Biochemist: The target is an AraC family transcriptional regulator from Sphingobacterium sp. CZ-2.

Target sequence: MEASKDTRNLKCSNIDLKIIKEIKTYLEENSHEDIHIVTLVRQFGINEFKLKTIFKQVYGITVMRYLRKCRMDRAQDMLVNTDLEIKEIAFLIGFKYAHHFSKVYQAHFHVLPKDARGHIYDNLLINKS

Starting binder: SERQRRYWKDIRAIIRLLMTGEPTPEEIREALRQLREMRRTTSNSILRLIIRWLIKYAEKRLRYSRGGRNREYQEEDDEDDE

Structure prediction before any mutation:
């Protein structure tokens, strides 16, 4: 049986690809944690060069940018689906300060968290009759 | 539902305890008990996600209360190129 079908165009082992997939899942499930490249290297036993190179080759995005995306996607879910305060959402996704969260959120989604919630809420009321 | 509104109120109380209070280990253990009970009894996906994250945070905080902690949390903006 061949190694991995996902490795046909990549110079990496089947073991490396399995580890990279596990890391992606770990980021998705643990995005609120204090995660850095060093943390992942130590935890998963893959060197930093392989981690950065293979992850970007396979997924088209850097490890830390993907982590940021996971955090922002979860923040948006909380904004849409809950009445949590902005500072509570910031805390849950791992920010110490709500203002920093708001800046990162705005850079990612191009609206402030408070405006996104108000806009979504208004649209839901108007569109639902 | 009324049950979901009650769970959200309990979740927000736990968030405030962990975020702004300095809970004792006993208060953290009680929060964990409540979180685990809510996890068993809810099917709401966003609520289950928040519960899972709060459980992990609370467990980590119990570990670090024994030896110290490094809890300055900040989003890293500068890794776009790697």
């Amino acid at each position: 049986m061949e190694a991995s079908k996902d490795t046909r165009n990549l110079k990496c082992s089947n073991i490396d690809l399995k580890i990279i997939k596990e890391i992606k899942t770990y980021l998705e499930e643990n995005s609120h944690e204090d995660i850095h490249i060093v943390t992942l290297v130590r935890q998963f036993g893959i060197n930093e060069f392989k981690l950065k190179t293979i992850f970007k080759q396979v997924y088209g995005i850097t490890v830390m940018r993907y982590l940021r995306k996971c955090r922002m996607d979860r923040a948006q879910d909380m904004l849409v689906n809950t009445d949590l305060e902005i500072k509570e959402i910031a805390f849950l996704i791992g920010f110490k300060y709500a203002h920093h969260f708001s800046k990162v959120y705005q850079a990612h989604f191009h609206v402030l968290p408070k405006d996104a919630r108000g806009h979504i809420y208004d649209n839901l009321l108007i569109n639902k009759s | 539902s009324e049950r979901q509104r009650r769970y959200w109120k309990d979740i927000r109380a736990i968030i405030r305890l962990l975020m702004t209070g300095e809970p004792t280990p006993e208060e953290i253990r009680e929060a964990l008990r409540q979180l685990r009970e809510m996890r068993r009894t809810t099917s709401n996906s966003i609520l289950r996600l928040i519960i899972r994250w709060l459980i992990k945070y609370a467990e980590k905080r119990l570990r670090y209360s024994r030896g110290g902690r490094n809890r300055e949390y900040q989003e890293e903006d500068d890794e776009d190129d790697e």

Structural biologist: Every structure and binding effect here, however plausible, is computed rather than measured.

Biochemist: What's the verdict on the opening round of binder substitutions, I15K, E75K and D77Y?

Structural biologist: Very unfavorable: much weaker predicted binding, with no reliable placement on the target. I15, in the binder's first helix, lies against target E88, F91 and L92, while the other two are loop residues without stable contacts. Putting a charge against that largely hydrophobic patch is the likeliest cause.

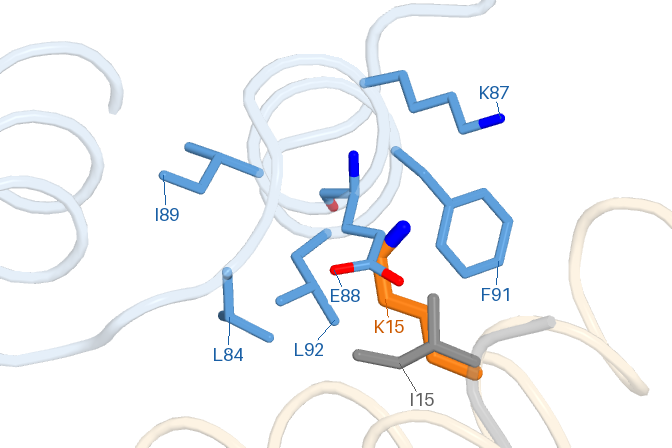
I15K laid onto the earlier pose near target E88, F91 and L92, with the old side chain gray, the new one orange and target residues blue. Here and below, any dashes link polar atoms that lie close in one sampled model; the discussion ignores those that don't recur across predictions.

Biochemist: Does I50L with Q74L and E79R gain or lose affinity?

Structural biologist: It is predicted to lose a great deal. In the third helix, I50 touches target M78 and L92; leucine keeps only M78. The pose shifts, binder I46 loses M78, and both loop positions give up faint contacts. Side-chain shape may matter here even when hydrophobicity is conserved.

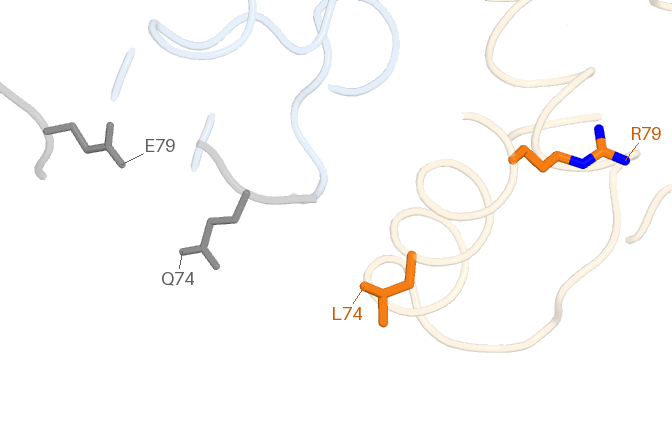
Q74L and E79R, with the old binder laid onto the new pose and no target residue close enough to draw.

Biochemist: Do R12N, M19Y and W53T favor binding?

Structural biologist: They strongly disfavor it in the prediction, and no dependable pose emerges. R12 had salt bridges to target E85 and E88, M19 lay against K87, E88 and F91, and W53 hydrogen-bonded to H32 while covering R74, M78, L92 and I93. Any of these substitutions could be responsible.

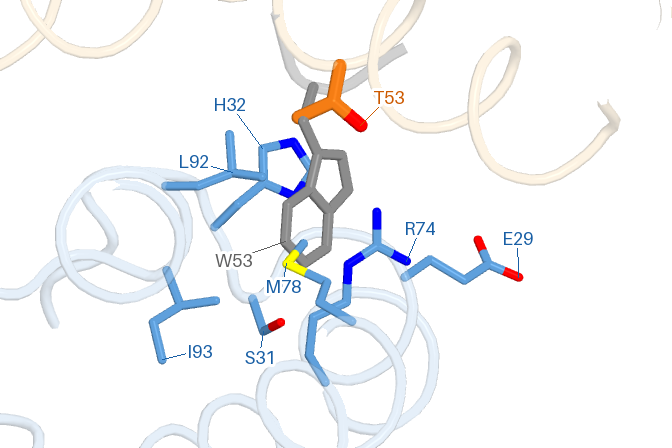
W53T, with target H32, R74, M78, L92 and I93.

Biochemist: Where does the variant with L18M, W53I and E79S land?

Structural biologist: Far above the start in predicted binding, so it becomes the parent sequence. Methionine rests against target F91, which leucine only grazed. I53 retains H32 and L92 but sheds tryptophan's other contacts, and S79 makes no lasting contact. Better coverage of F91 or an easier fit at 53 could explain the gain, but neither is isolated.

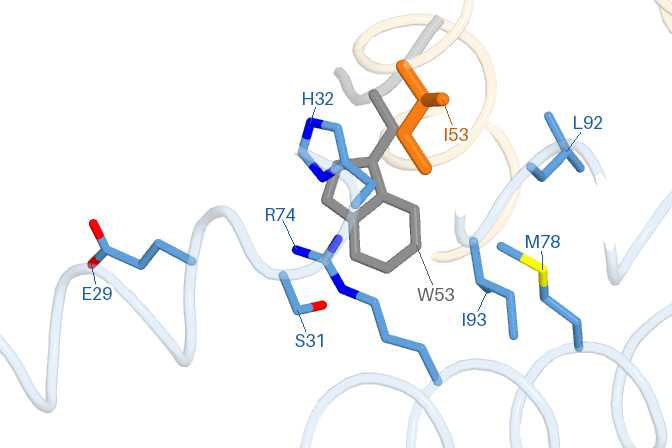
W53I, with target H32, R74, M78, L92 and I93.

Biochemist: And the verdict on Q74Y, D78A and D80A?

Structural biologist: No real predicted change, so the parent stays. Y74 finds no stable partner, A78 loses a salt bridge to target R68, and A80 loses a slight touch on M64. The pose shifts, bringing binder I15 against F91. That salt bridge looks dispensable.

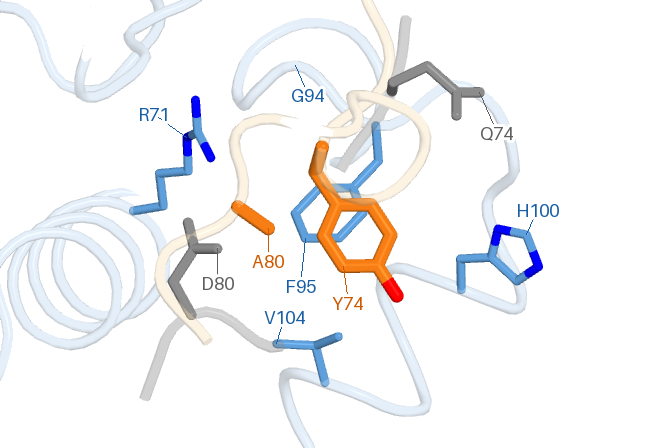
Q74Y and D80A, with the old binder laid onto the new pose, near target R71, G94, F95 and H100.

Biochemist: Is affinity gained or lost with Y73L, E75A and E76G?

Structural biologist: Neither, by the prediction. Position 73 leaves target K96, position 76 loses its hydrogen bond to H36, and A75 just brushes G94. Binder K56 gains a hydrogen bond to N30, which may compensate.

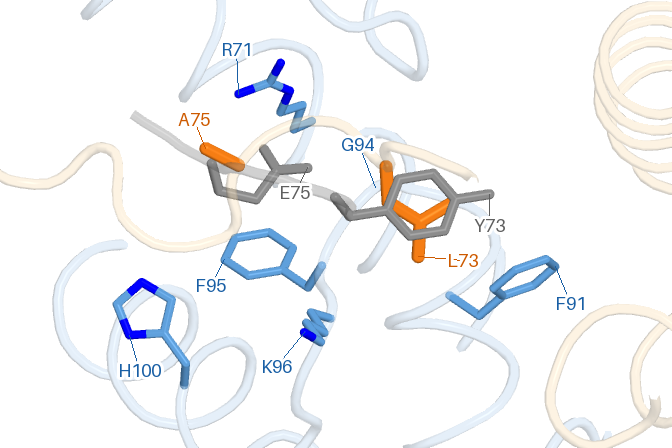
Y73L and E75A, near target G94, F95, K96 and H100.

Biochemist: How do R12Y, I53K and E82D affect binding?

Structural biologist: They are expected to disfavor it heavily. Y12 keeps target L84 and hydrogen-bonds to the D83 backbone, but loses the E88 salt bridge. K53 brings charge against F91 and L92, while D82 drifts from T62. As the pose moves, binder R16 loses E88 and M18 loses F91. Both the electrostatic and the hydrophobic match seem to suffer.

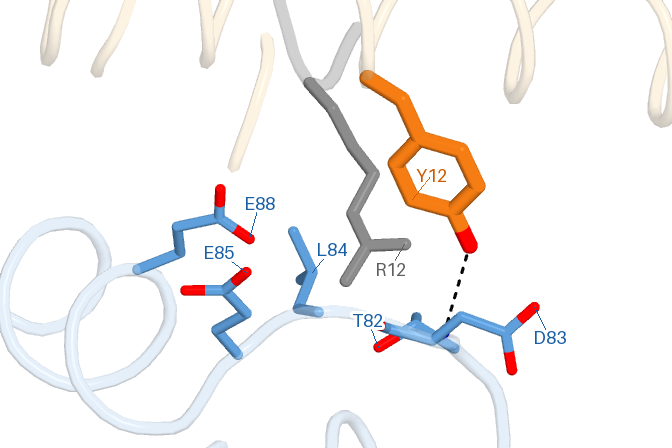
R12Y, with target D83, L84, E85 and E88.

Biochemist: Where do R16E, K56R and D81N leave us?

Structural biologist: On par with the parent in predicted binding. R56 preserves the salt bridge to target E33, whereas E16 and N81 forfeit those to E88 and R65, and the pose shifts. Evidently not every charge pair is needed.

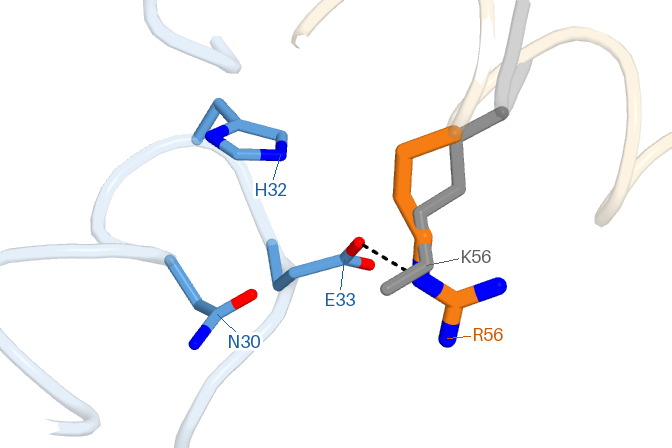
K56R, with target N30, H32 and E33.

Biochemist: What's the call on Y73F, Q74R and D80S?

Structural biologist: Essentially unchanged predicted binding. F73 keeps target K96, and S80 settles against M64. The new arginine hydrogen-bonds to the E33 backbone but sits beside the target's positive R71, and binder I53 loses L92. Gains and losses may cancel.

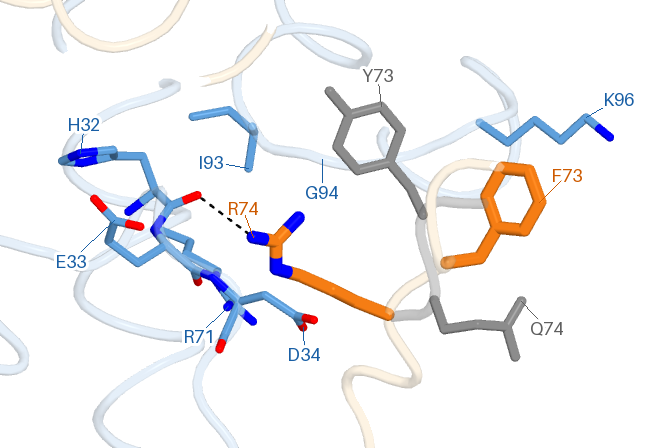
Q74R and Y73F, near target E33, R71 and K96.

Biochemist: Does affinity rise or fall with R52K, R71Q and D80L?

Structural biologist: Neither is predicted. Lysine keeps arginine's hydrogen bond to the target E29 backbone and avoids its close approach to target R74, without evident benefit. Neither new loop residue engages the target.

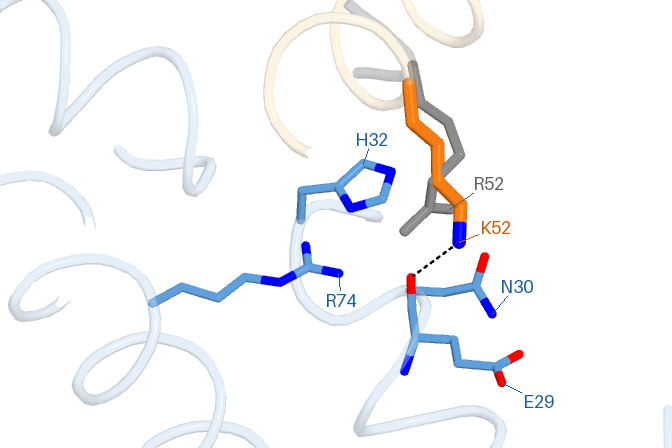
R52K, with target E29, N30, H32 and R74.

Biochemist: Do Y73F, E76G and D81Q help or hinder?

Structural biologist: They do neither in the model. Contacts with target K96, H36 and R65 all disappear, suggesting that this loop contributes little as it lies in the parent.

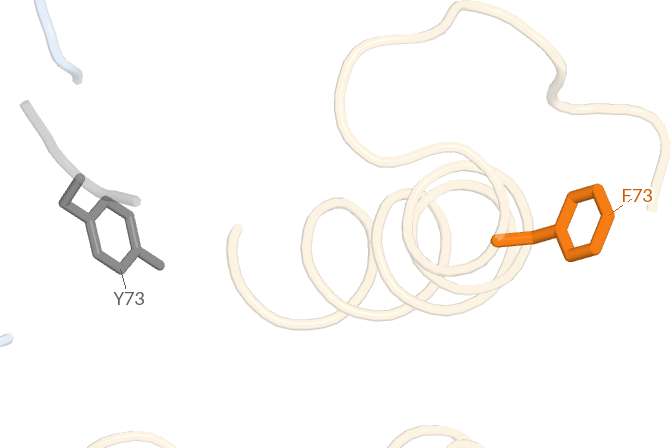
Y73F, with the old binder laid onto the new pose and no target residue close enough to draw.

Biochemist: Where does the combination of K56S, Y73F and Q74Y land?

Structural biologist: Plainly above the parent in predicted binding, and it becomes the new parent sequence. S56 replaces the salt bridge to target E33 with a hydrogen bond. F73 now nestles against F91, F95 and K96, while Y74 meets F95 and forms a backbone-to-backbone hydrogen bond with G94. Each aromatic substitution appeared earlier without a gain, so they may work together or depend on S56.

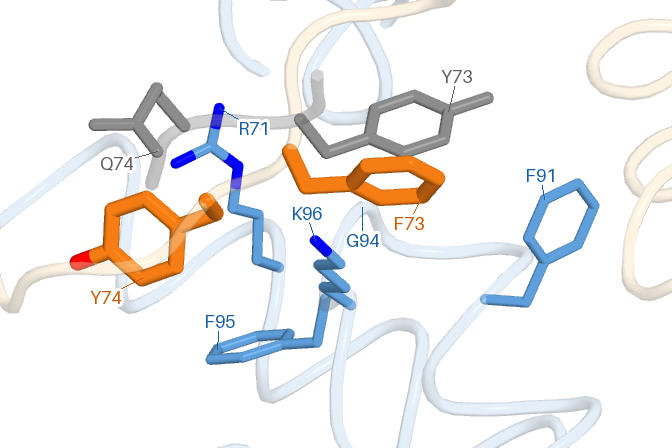
Q74Y and Y73F, with target F91, G94, F95 and K96.

Biochemist: What's the verdict on W8H, M18V and K60H?

Structural biologist: Unfavorable: weaker predicted binding. H8 loses tryptophan's contact with target T82, and H60 loses the salt bridge to E33, though V18 still touches F91. Shorter side chains may reach the target less well, but their effects aren't separable.

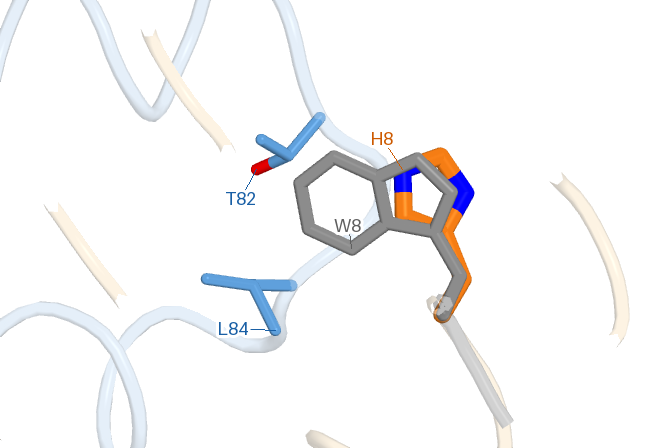
W8H, with target T82 and L84.

Biochemist: Do F73L, D81N and E82F gain or lose affinity?

Structural biologist: Predicted affinity holds steady. L73 abandons target F91, F95 and K96, N81 loses a hydrogen bond to T62, and F82 only skims T62 and R65. Binder Y57 picks up L92. So F73 is not indispensable.

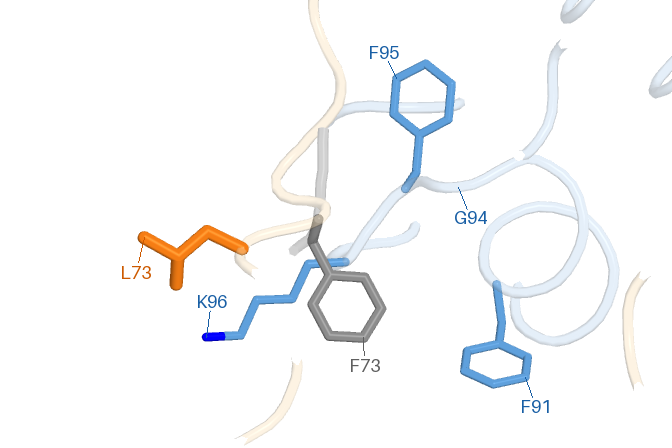
F73L, with target F91, G94, F95 and K96.

Biochemist: Is binding favored by L49I, R71N and F73T?

Structural biologist: It is computed to stay about level. I49 retains target R74, N71 loses a hydrogen bond to the F91 backbone, and T73 leaves the aromatic patch. New contacts may compensate: binder I53 with target R74, E76 with F95, and D80 with R68.

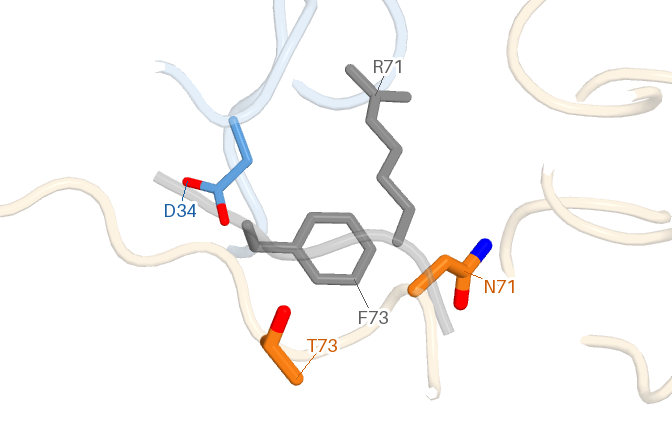
F73T and R71N, with the old binder laid onto the new pose, near target D34.

Biochemist: Where does the variant with I46V, R52E and F73Y land?

Structural biologist: Below the parent in predicted binding. The smaller V46 trades target D77, M78 and T82 for N81. E52 loses the hydrogen bond to E29, whose backbone carbonyl needs a donor that glutamate lacks. Y73 disengages too, but since other replacements there were tolerated, I suspect the helix substitutions.

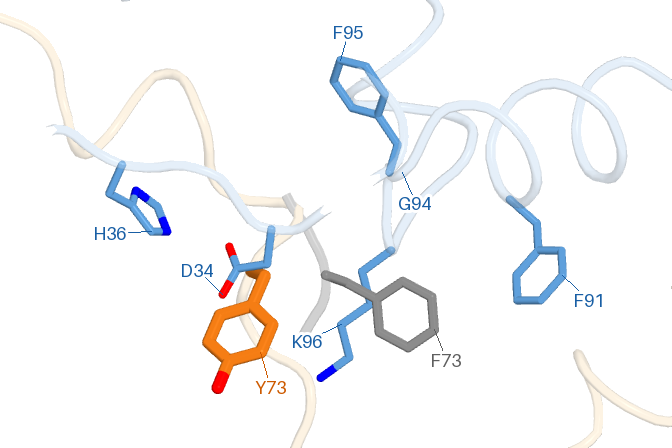
F73Y, with target F91, G94, F95 and K96.

Biochemist: Which design is best overall?

Structural biologist: The one carrying L18M, W53I, E79S, K56S, Y73F and Q74Y. It is predicted to bind far better than the start, with a confidently modelled interface.

Final binder: SERQRRYWKDIRAIIRLMMTGEPTPEEIREALRQLREMRRTTSNSILRLIIRILISYAEKRLRYSRGGRNREFYEEDDSDDE

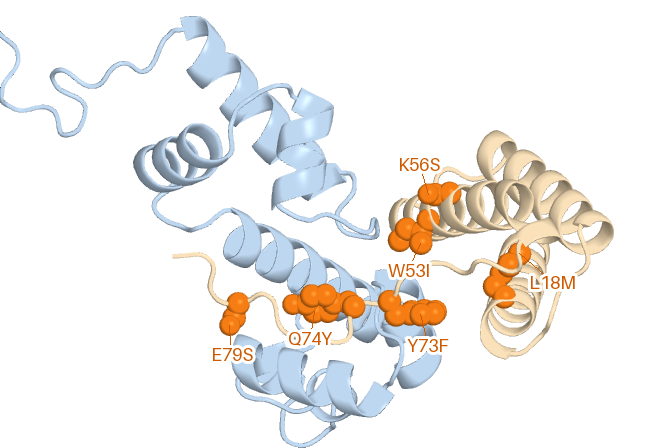
The final complex, with the target pale blue, the binder pale orange and side chains that differ from the start as orange spheres.

Biochemist: So what does this target want from a binder?

Structural biologist: The predictions favor hydrophobic coverage of target F91 and L92, supplied by binder I15, M18, M19, I50, I53, L54 and Y57, with I46 against M78 and a large ring at 8 against T82. Around that core, they favor arginine at 12 facing target E85 and E88, a hydrogen-bond donor at 52 for the E29 backbone, and S56 and K60 facing E33. Aromatic residues at 73 and 74 can cover target F95, although the loop tolerates considerable change.

Since substitutions came in groups, the cautions are inferences: avoid charge at 15 or 53, reshaping I50, shrinking W8 or I46, removing R12's charge, and making 52 acidic.